Redesigning a Nanobody Against an Aspergillus SHSP Domain, Mutant by Mutant

The target is an SHSP domain-containing protein from Aspergillus, and the binder is a nanobody. Residues are numbered sequentially along each chain as shown.

Target: MHPRFRSFYHSHDSTSFTPPVDIFVTATQTIIHASLPGAQRSDLSVTYDASRSMLRMAGVVHRPGVDEEMYKALLIGERGHHLGVFEREVPISHNVAVEGIQARLVDGVLRVALPKVEGEVQQTDEMEEMEKEGASNELNIDGKEEEREVEDEVEGEYVKVDIQ

Starting nanobody: QVQLVESGGGLVQAGGTLKLSCAASGSSGIIYAMAWYRQAPGKQRELVASIYINGIIDYADSVKGRFTISKDNAENTLYLRMNSLKPEDTAVYYCKADVELRGSYYAYWGQGTQVTVSS

Predicted starting complex, target first:
């Protein structure tokens, strides 16, 4: 194997990348979708920092199913721009019901739901209409809170979120 | 980079009215949300009210019905009209802007304006 291929591999294994995100704000919650094709739950971290009102999504994405032998056969590595270490911080401008935060990794998309504290909505008719639509979407997300993995006490107001 | 300058704070008697302003300047990115936070001595900073670019408005329970948030999009200026003020509203009030720029997300904070409500 020519050493030039090894240098090529290092060039395509970038040390970091920026996954695209969608942010949805409804009357009852913020929902964030991060595009992470090939990510594994064990390599991801979701934390909420209440003192800074920031959601942090971080981790590493490897080439899925690529062992050492297959990696040596890598010829063209266009996916390198979607692999490696990432960190995304998203500001949240509502009071978050921290014990209700949910994270799920489905179809290569990390979905984080940050519910609002009860009673923070209901200022306009437009808000009431949007809340009704948001509540409908939230019902599909909120069903499984009893086993929240927020087991560690918030150290300086950080909250780790278990990824389902 | 976005800069936020608050104004309109001061001393007011209980039951009074005050209007805070926050002028946002800088041509960086899209401001997709703005908010007022407050911090009383010895307490954590807490949300007072927020307004999102899609029209969603949130209020803390403690100010609902007394405070009104609004934004002048032409001037990029956020307002907080505070009616029926109470001594418990005494705090430093901070303006916050949530900005998207080239796929990155930032929170910018103003330096704060003091609101003191005397009994």
């Amino acid at each position: 194997m020519h050493p030039r291929f090894r240098s090529f591999y290092h060039s395509h294994d970038s040390t970091s990348f920026t996954p695209p995100v969608d942010i949805f704000v409804t009357a009852t919650q913020t929902i964030i979708h991060a595009s992470l094709p090939g990510a594994q739950r064990s390599d991801l971290s979701v934390t909420y920092d209440a003192s800074r009102s920031m959601l942090r999504m971080a981790g590493v994405v490897h080439r899925p199913g690529v062992d050492e032998e297959m990696y040596k056969a890598l010829l063209i590595g266009e996916r390198g721009h979607h692999l490696g270490v990432f960190e995304r911080e998203v500001p949240i401008s509502h009071n978050v019901a921290v014990e209700g935060i949910q994270a799920r990794l489905v179809d290569g998309v990390l979905r984080v739901a940050l519910p609002k504290v009860e009673g923070e909505v209901q200022q306009t008719d437009e808000m009431e209409e949007m809340e009704k639509e948001g509540a409908s979407n939230e019902l599909n997300i909120d069903g499984k809170e009893e086993e929240r993995e927020v087991e560690d006490e918030v150290e300086g107001e950080y909250v780790k979120v278990d990824i389902q | 980079q976005v800069q936020l300058v608050e104004s309109g704070g001061g001393l007011v008697q209980a039951g009074g009215t005050l209007k805070l302003s926050c002028a946002a300047s800088g041509s960086s990115g899209i401001i997709y949300a703005m908010a007022w936070y407050r911090q009383a001595p010895g307490k954590q900073r807490e949300l007072v009210a927020s307004i999102y670019i899609n029209g969603i408005i949130d209020y803390a329970d403690s100010v609902k019905g007394r405070f009104t948030i609004s934004k002048d999009n032409a001037e990029n200026t956020l307002y907080l009209r505070m009616n029926s003020l109470k001594p418990e509203d005494t705090a430093v009030y901070y303006c916050k802007a949530d900005v998207e720029l080239r796929g990155s997300y930032y929170a910018y904070w103003g330096q704060g304006t003091q609101v003191t409500v005397s009994s």

Everything below, structures and outcomes alike, was computed rather than measured: a model scored each predicted interface, and nobody has tested here whether any of these designs binds.

The first mutant carried one change, G103S, in CDR3. Gly103 used its backbone to hydrogen-bond with the target's Arg88, a strand residue. The change is computed to be favorable, so G103S became the template. Ser103 kept the same backbone hydrogen bond, so that contact doesn't explain the gain. The pose also shifted, and the binder's Asp58 no longer sat close to the target's Glu120. Easing that repulsion between two negative charges may have helped.

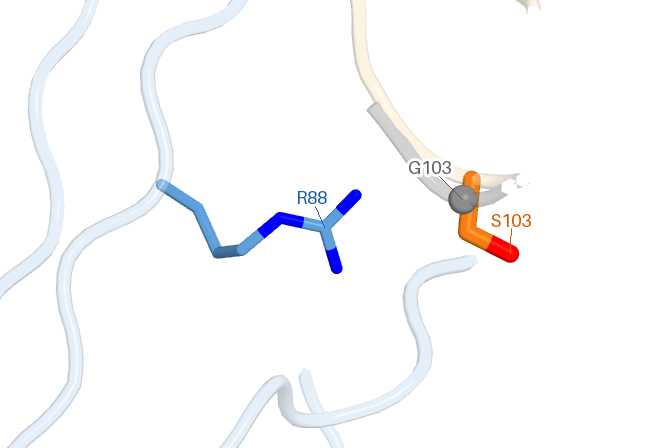
Close-up of G103S, with the old side chain in gray, the new one in orange and the target's Arg88 in blue. Throughout, dashed lines are the polar contacts of just the one model drawn; the description keeps to bonds found in a majority of the models.

The next mutant combined four changes: Y32F in CDR1, N54Q and D58N in CDR2, and D98E in CDR3. Tyr32 made only slight contact with the target's Val90 and Pro91. Asn54 hydrogen-bonded through its side chain to the backbone of Val25, Asp58 formed a salt bridge with Lys116, and Asp98 packed against Pro91 and hydrogen-bonded to Ser93. Together the changes are predicted to be severely damaging, and the template stayed as it was. The model gave no reliable placement for this mutant, so its contacts can't say which change was at fault.

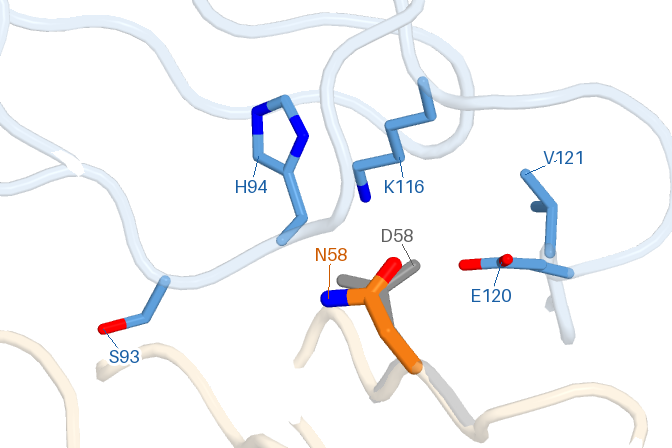
Close-up of D58N, with the variant laid onto the earlier design's pose, near the target's Ser93, His94, Lys116 and Glu120.

D58N was then made alone. In the template, Asp58 packed against the target's Lys116 and paired its negative charge with the lysine's positive one. This mutant is predicted to bind more tightly than the template, and D58N was carried forward. Asn58 still packed against Lys116 and replaced the salt bridge with a hydrogen bond, while the binder's Lys96 gained a hydrogen bond to the backbone of Ile92. A neutral, polar side chain may suit this spot because acidic Glu120 lies near the lysine. The result also makes D58N an unlikely culprit in the four-change mutant.

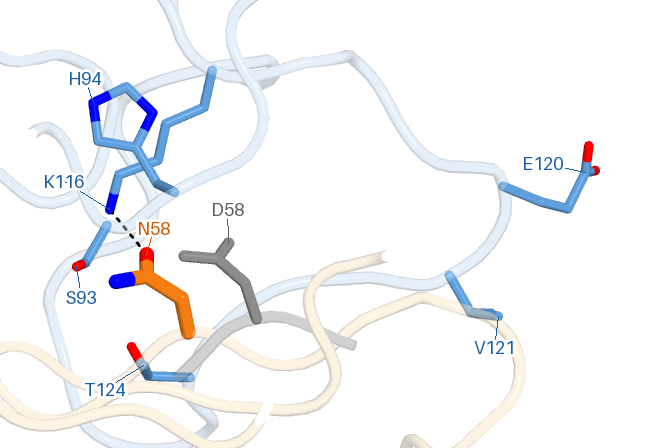
Close-up of D58N, with the target's Ser93, His94, Lys116 and Glu120 among the residues drawn.

Y32F was also tried alone. Tyr32, in CDR1, lay at the edge of the interface, only lightly touching Val90 and Pro91. The change is predicted to be tolerated, scoring level with the template, which was kept. Phe32 packed against Pro91, but the binder's Ala107 lost its own packing there. One contact may simply have been traded for another on the same proline.

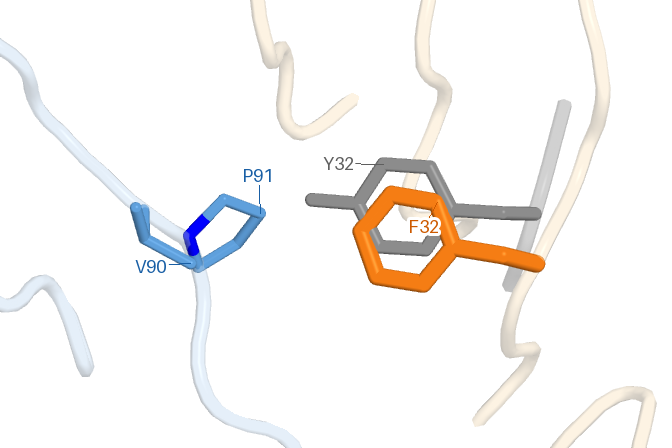
Close-up of Y32F beside the target's Val90 and Pro91.

Y32I put a branched aliphatic side chain at the same position, in place of the tyrosine that lightly touched Val90 and Pro91. It scores below the template and was dropped. Ile32 had no lasting contact with the target, the pose shifted, and Ala107 again lost its packing on Pro91. Set beside the phenylalanine result, this suggests that a flat aromatic ring suits the proline better than an aliphatic chain does.

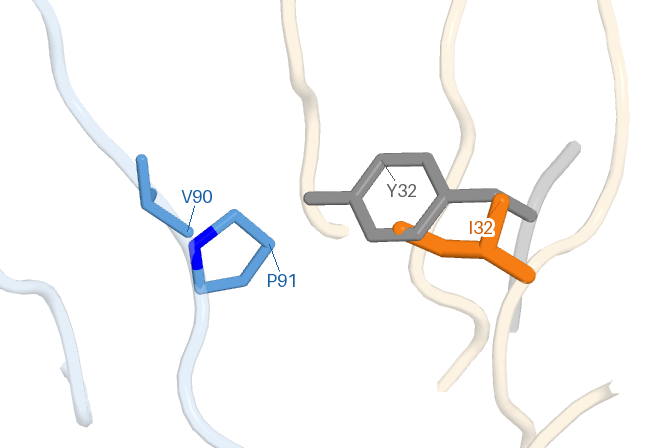
Close-up of Y32I beside the target's Val90 and Pro91.

Another mutant made four changes: I56V in CDR2, with E100Y, L101R and S103G in CDR3. Ile56 packed against the target's Val25 and Thr26, Glu100 and Leu101 had no lasting contact, and Ser103 held Arg88 through its backbone. The set is predicted to bind more weakly than the template, which stayed in place. Yet Val56 kept its packing, Gly103 kept its hydrogen bond, and neither Tyr100 nor Arg101 found a partner. The contacts don't explain the drop. S103G undid a change that had scored well alone, which makes it one suspect, but nothing here isolates it from L101R or the others.

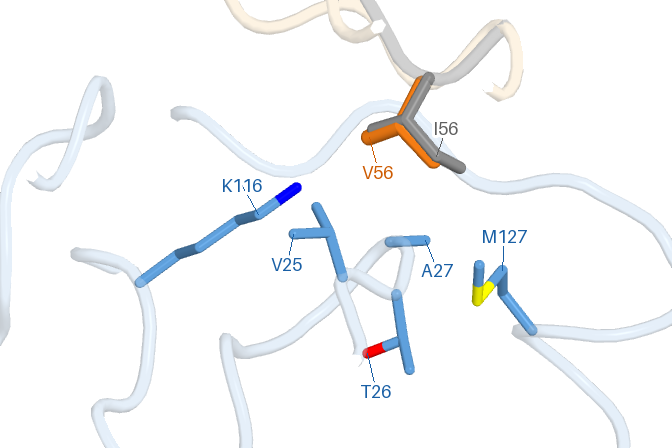
Close-up of I56V, with the target's Val25, Thr26 and Lys116 among the residues drawn.

E100Y was next made alone. Glu100, in CDR3, had no steady contact with the target. The mutant is computed to be neutral, on a par with the template, and was not carried forward. Tyr100 had no steady contact either, although the pose shifted. With no partner before or after, a small effect is what one would expect.

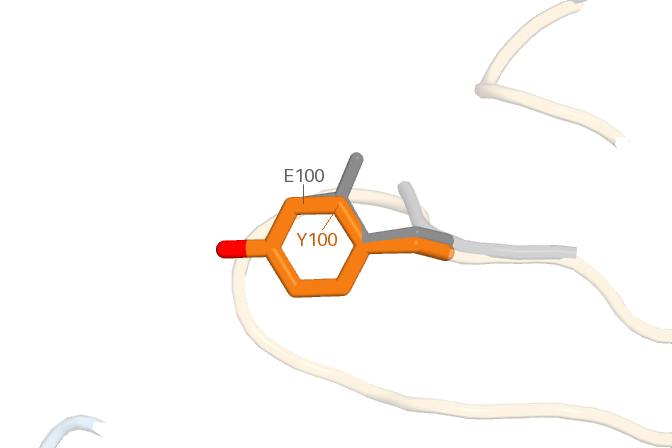
Close-up of E100Y, with the old binder laid onto the new pose and no target residue near enough to be drawn.

Y52I changed the middle of CDR2. Tyr52 packed against the target's Val25 and Ser93, and its side chain hydrogen-bonded to the backbone of Ser93. The change is predicted to be highly damaging, and the template was kept. No dependable pose came out, so the new contacts can't be read. Isoleucine is greasy enough to sit near a valine, but it has no hydroxyl group for the hydrogen bond and no aromatic ring, and either loss could matter.

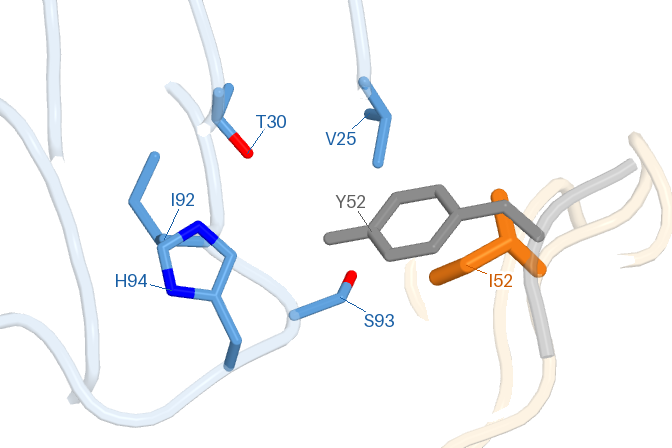
Close-up of Y52I, with the target's Val25, Ile92, Ser93 and His94 among the residues drawn.

Y106G removed an entire side chain from CDR3. Tyr106 had only grazed the target's Pro91. The mutant scores about level with the template, which remained unchanged. Gly106 still grazed Pro91, while the neighboring Tyr105 lost its packing on that residue. The original ring at 106 probably contributed little, since it touched so little.

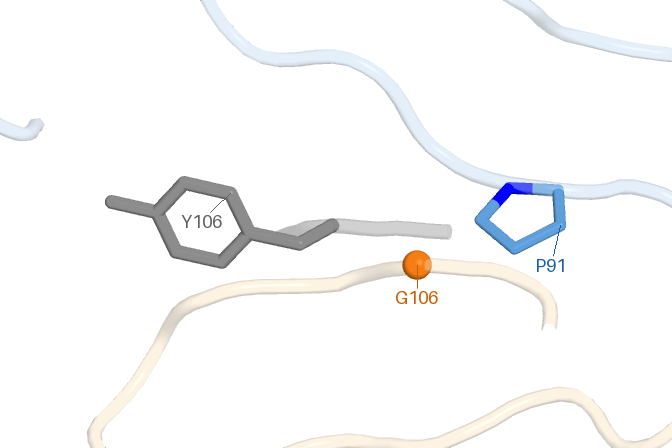
Close-up of Y106G beside the target's Pro91.

Y106L tested an aliphatic side chain in the same place, where tyrosine had made that slight contact with Pro91. It too is predicted to be tolerated, with no real gain or loss, and the template stayed. Leu106 touched Pro91 as lightly as tyrosine had. Glycine and leucine differ greatly in size, so the position seems to demand little.

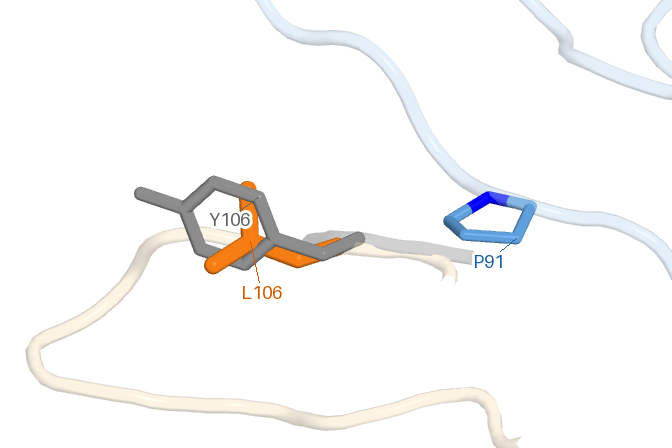
Close-up of Y106L beside the target's Pro91.

The next mutant joined Y32F, I56V, E100Y and Y105F. Tyr32 lightly touched Val90 and Pro91, Ile56 packed against Val25 and Thr26, and Glu100 had no steady contact. Tyr105, in CDR3, packed across the target's Val21, Ile23, Arg88, Val90 and Pro91. The combination is predicted to be advantageous and became the template. Phe105 covered the same five residues, Val56 kept its packing, Phe32 packed against Pro91, and Tyr100 brushed Arg88. Lys96 lost its hydrogen bond to the backbone of Ile92, and Ala107 its packing on Pro91. Y32F and E100Y had each been neutral alone, so the gain may come from I56V, Y105F or the combination. Phenylalanine, less polar than tyrosine, is a plausible fit for the largely greasy patch under position 105.

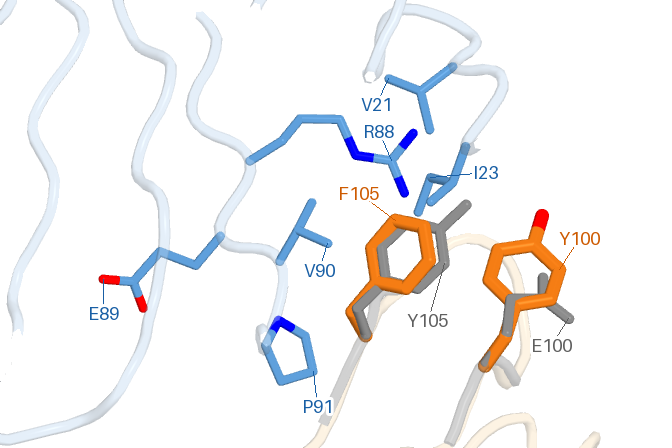
Close-up of Y105F and E100Y, with the target's Val21, Ile23, Arg88, Val90 and Pro91 among the residues drawn.

From this template, a mutant made four changes: V56I and Y59R in CDR2, and D98N and F105G in CDR3. Val56 packed against Val25 and Thr26, Tyr59 lightly touched Glu120, Asp98 packed against Pro91 and hydrogen-bonded to Ser93, and Phe105 covered its five-residue patch. The set scores far below the template and was rejected. With no trustworthy pose, the contacts can't assign blame. Losing the whole aromatic side chain at 105 is a reasonable suspicion, but it was not tested alone.

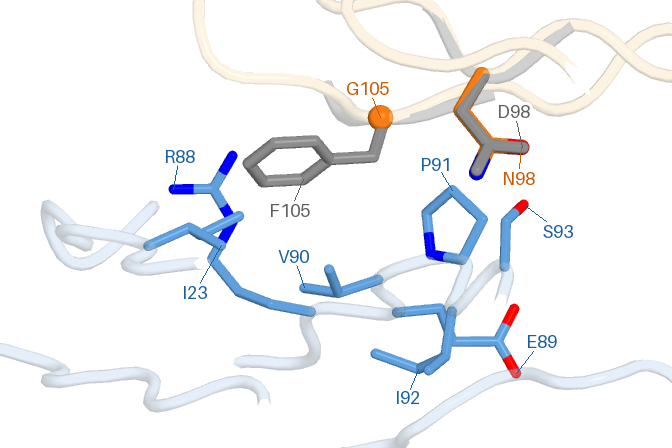
Close-up of F105G and D98N, with the variant laid onto the earlier design's pose, near the target's Ile23, Arg88, Val90, Pro91 and Ser93.

Another set held A33V in CDR1, Y52F in CDR2, and S104N and A107I in CDR3. Ala33 lightly touched Ser93, Ser104 lightly touched Arg88, and Ala107 lightly touched Pro91. Tyr52 packed against Val25 and Ser93 and hydrogen-bonded to the backbone of Ser93. Together they are computed to be strongly unfavorable, and the template was retained. Val33 and Ile107 gained packing, on Ser93 and Pro91, and Phe52 kept its own. But the hydrogen bond from position 52 was gone, as were Lys96's hydrogen bond to Ser93 and Phe32's packing on Pro91. Phenylalanine lacks tyrosine's hydroxyl, which may be part of the cost, though four changes came at once.

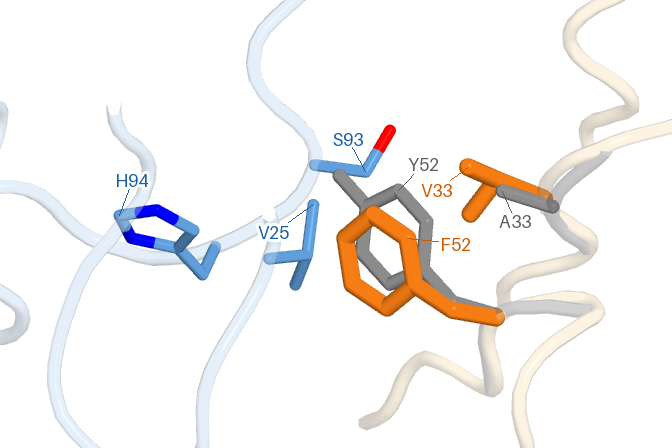
Close-up of Y52F and A33V, with the old binder laid onto the new pose, near the target's Val25, Ser93 and His94.

A33I enlarged the small CDR1 residue that lightly touched Ser93. The mutant is predicted to bind more weakly than the template and was set aside. Ile33 did pack against Pro91 and Ser93, and Ser50 and Asn58 gained hydrogen bonds to Ser93. In exchange, Phe32 moved its packing from Pro91 to Ile23, Leu47 lost Asn95, and Asn58 lost its packing on Lys116. The bulkier side chain probably disturbed neighbors that were already well placed.

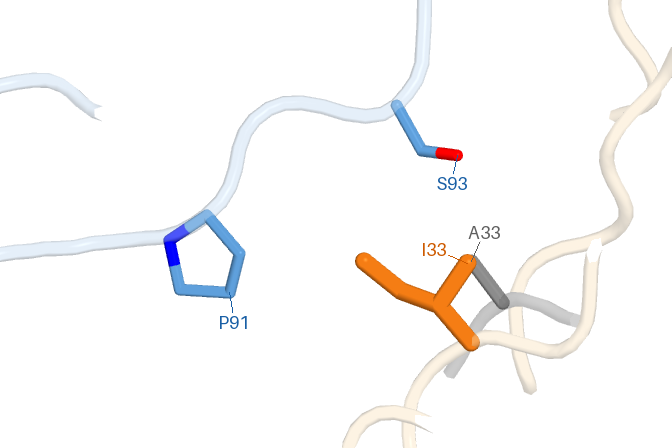
Close-up of A33I beside the target's Pro91 and Ser93.

N54V changed a CDR2 residue whose side chain hydrogen-bonded to the backbone of Val25. It is predicted to be severely damaging, and the template stood. Val54 only skimmed Val25. Valine's side chain can't form hydrogen bonds, so losing that one is the likely reason.

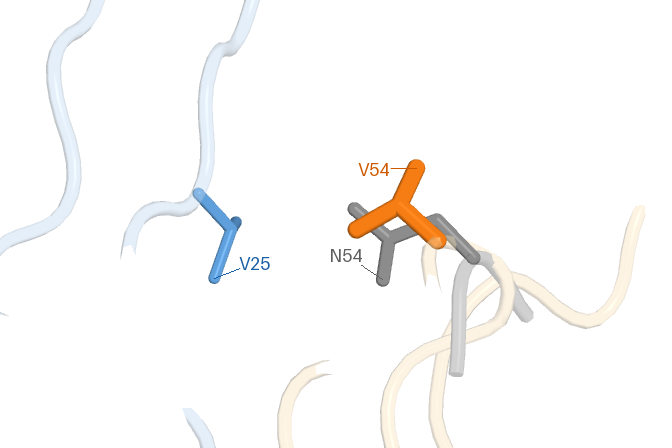
Close-up of N54V beside the target's Val25.

The best design overall is therefore the mutant that joined Y32F, I56V, E100Y and Y105F on top of G103S and D58N. It scores far above the starting nanobody.

Final nanobody: QVQLVESGGGLVQAGGTLKLSCAASGSSGIIFAMAWYRQAPGKQRELVASIYINGVINYADSVKGRFTISKDNAENTLYLRMNSLKPEDTAVYYCKADVYLRSSFYAYWGQGTQVTVSS

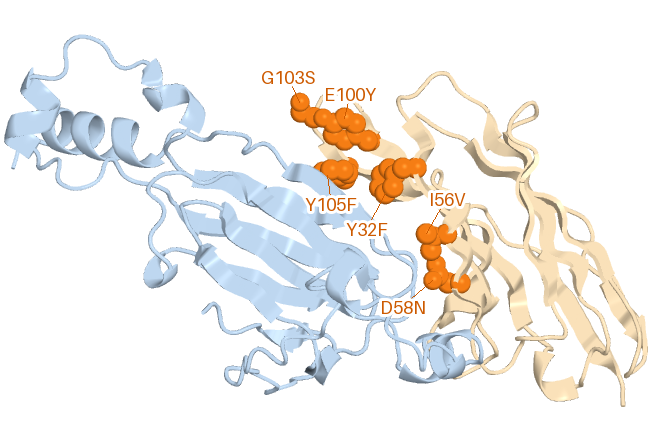
The whole final complex, with the target in pale blue, the binder in pale orange and the side chains that differ from the start as orange spheres.

What does this target want from a binder? The predictions favor an aromatic side chain at 32, facing Pro91, where tyrosine and phenylalanine scored alike and isoleucine did worse. They also favor a large aromatic at 105, over the patch from Val21 to Pro91, though both changes there came in groups. At 52, tyrosine looks important for both its ring and its hydroxyl, and at 54, asparagine for its hydrogen bond to Val25's backbone.

Position 58 favors neutral, polar asparagine over aspartate beside Lys116, and 103 favors serine over glycine. Asp98 is best left alone for now: glutamate and asparagine appeared there only in groups that failed badly. Position 56 accepts valine or isoleucine without losing its packing, but neither was compared alone. Positions 100 and 106 look forgiving.

The main things to avoid are bulk at 33, aliphatic replacements at 32 and 52, and the loss of hydrogen-bonding side chains at 52 and 54. Extra packing did not make up for disturbing those contacts.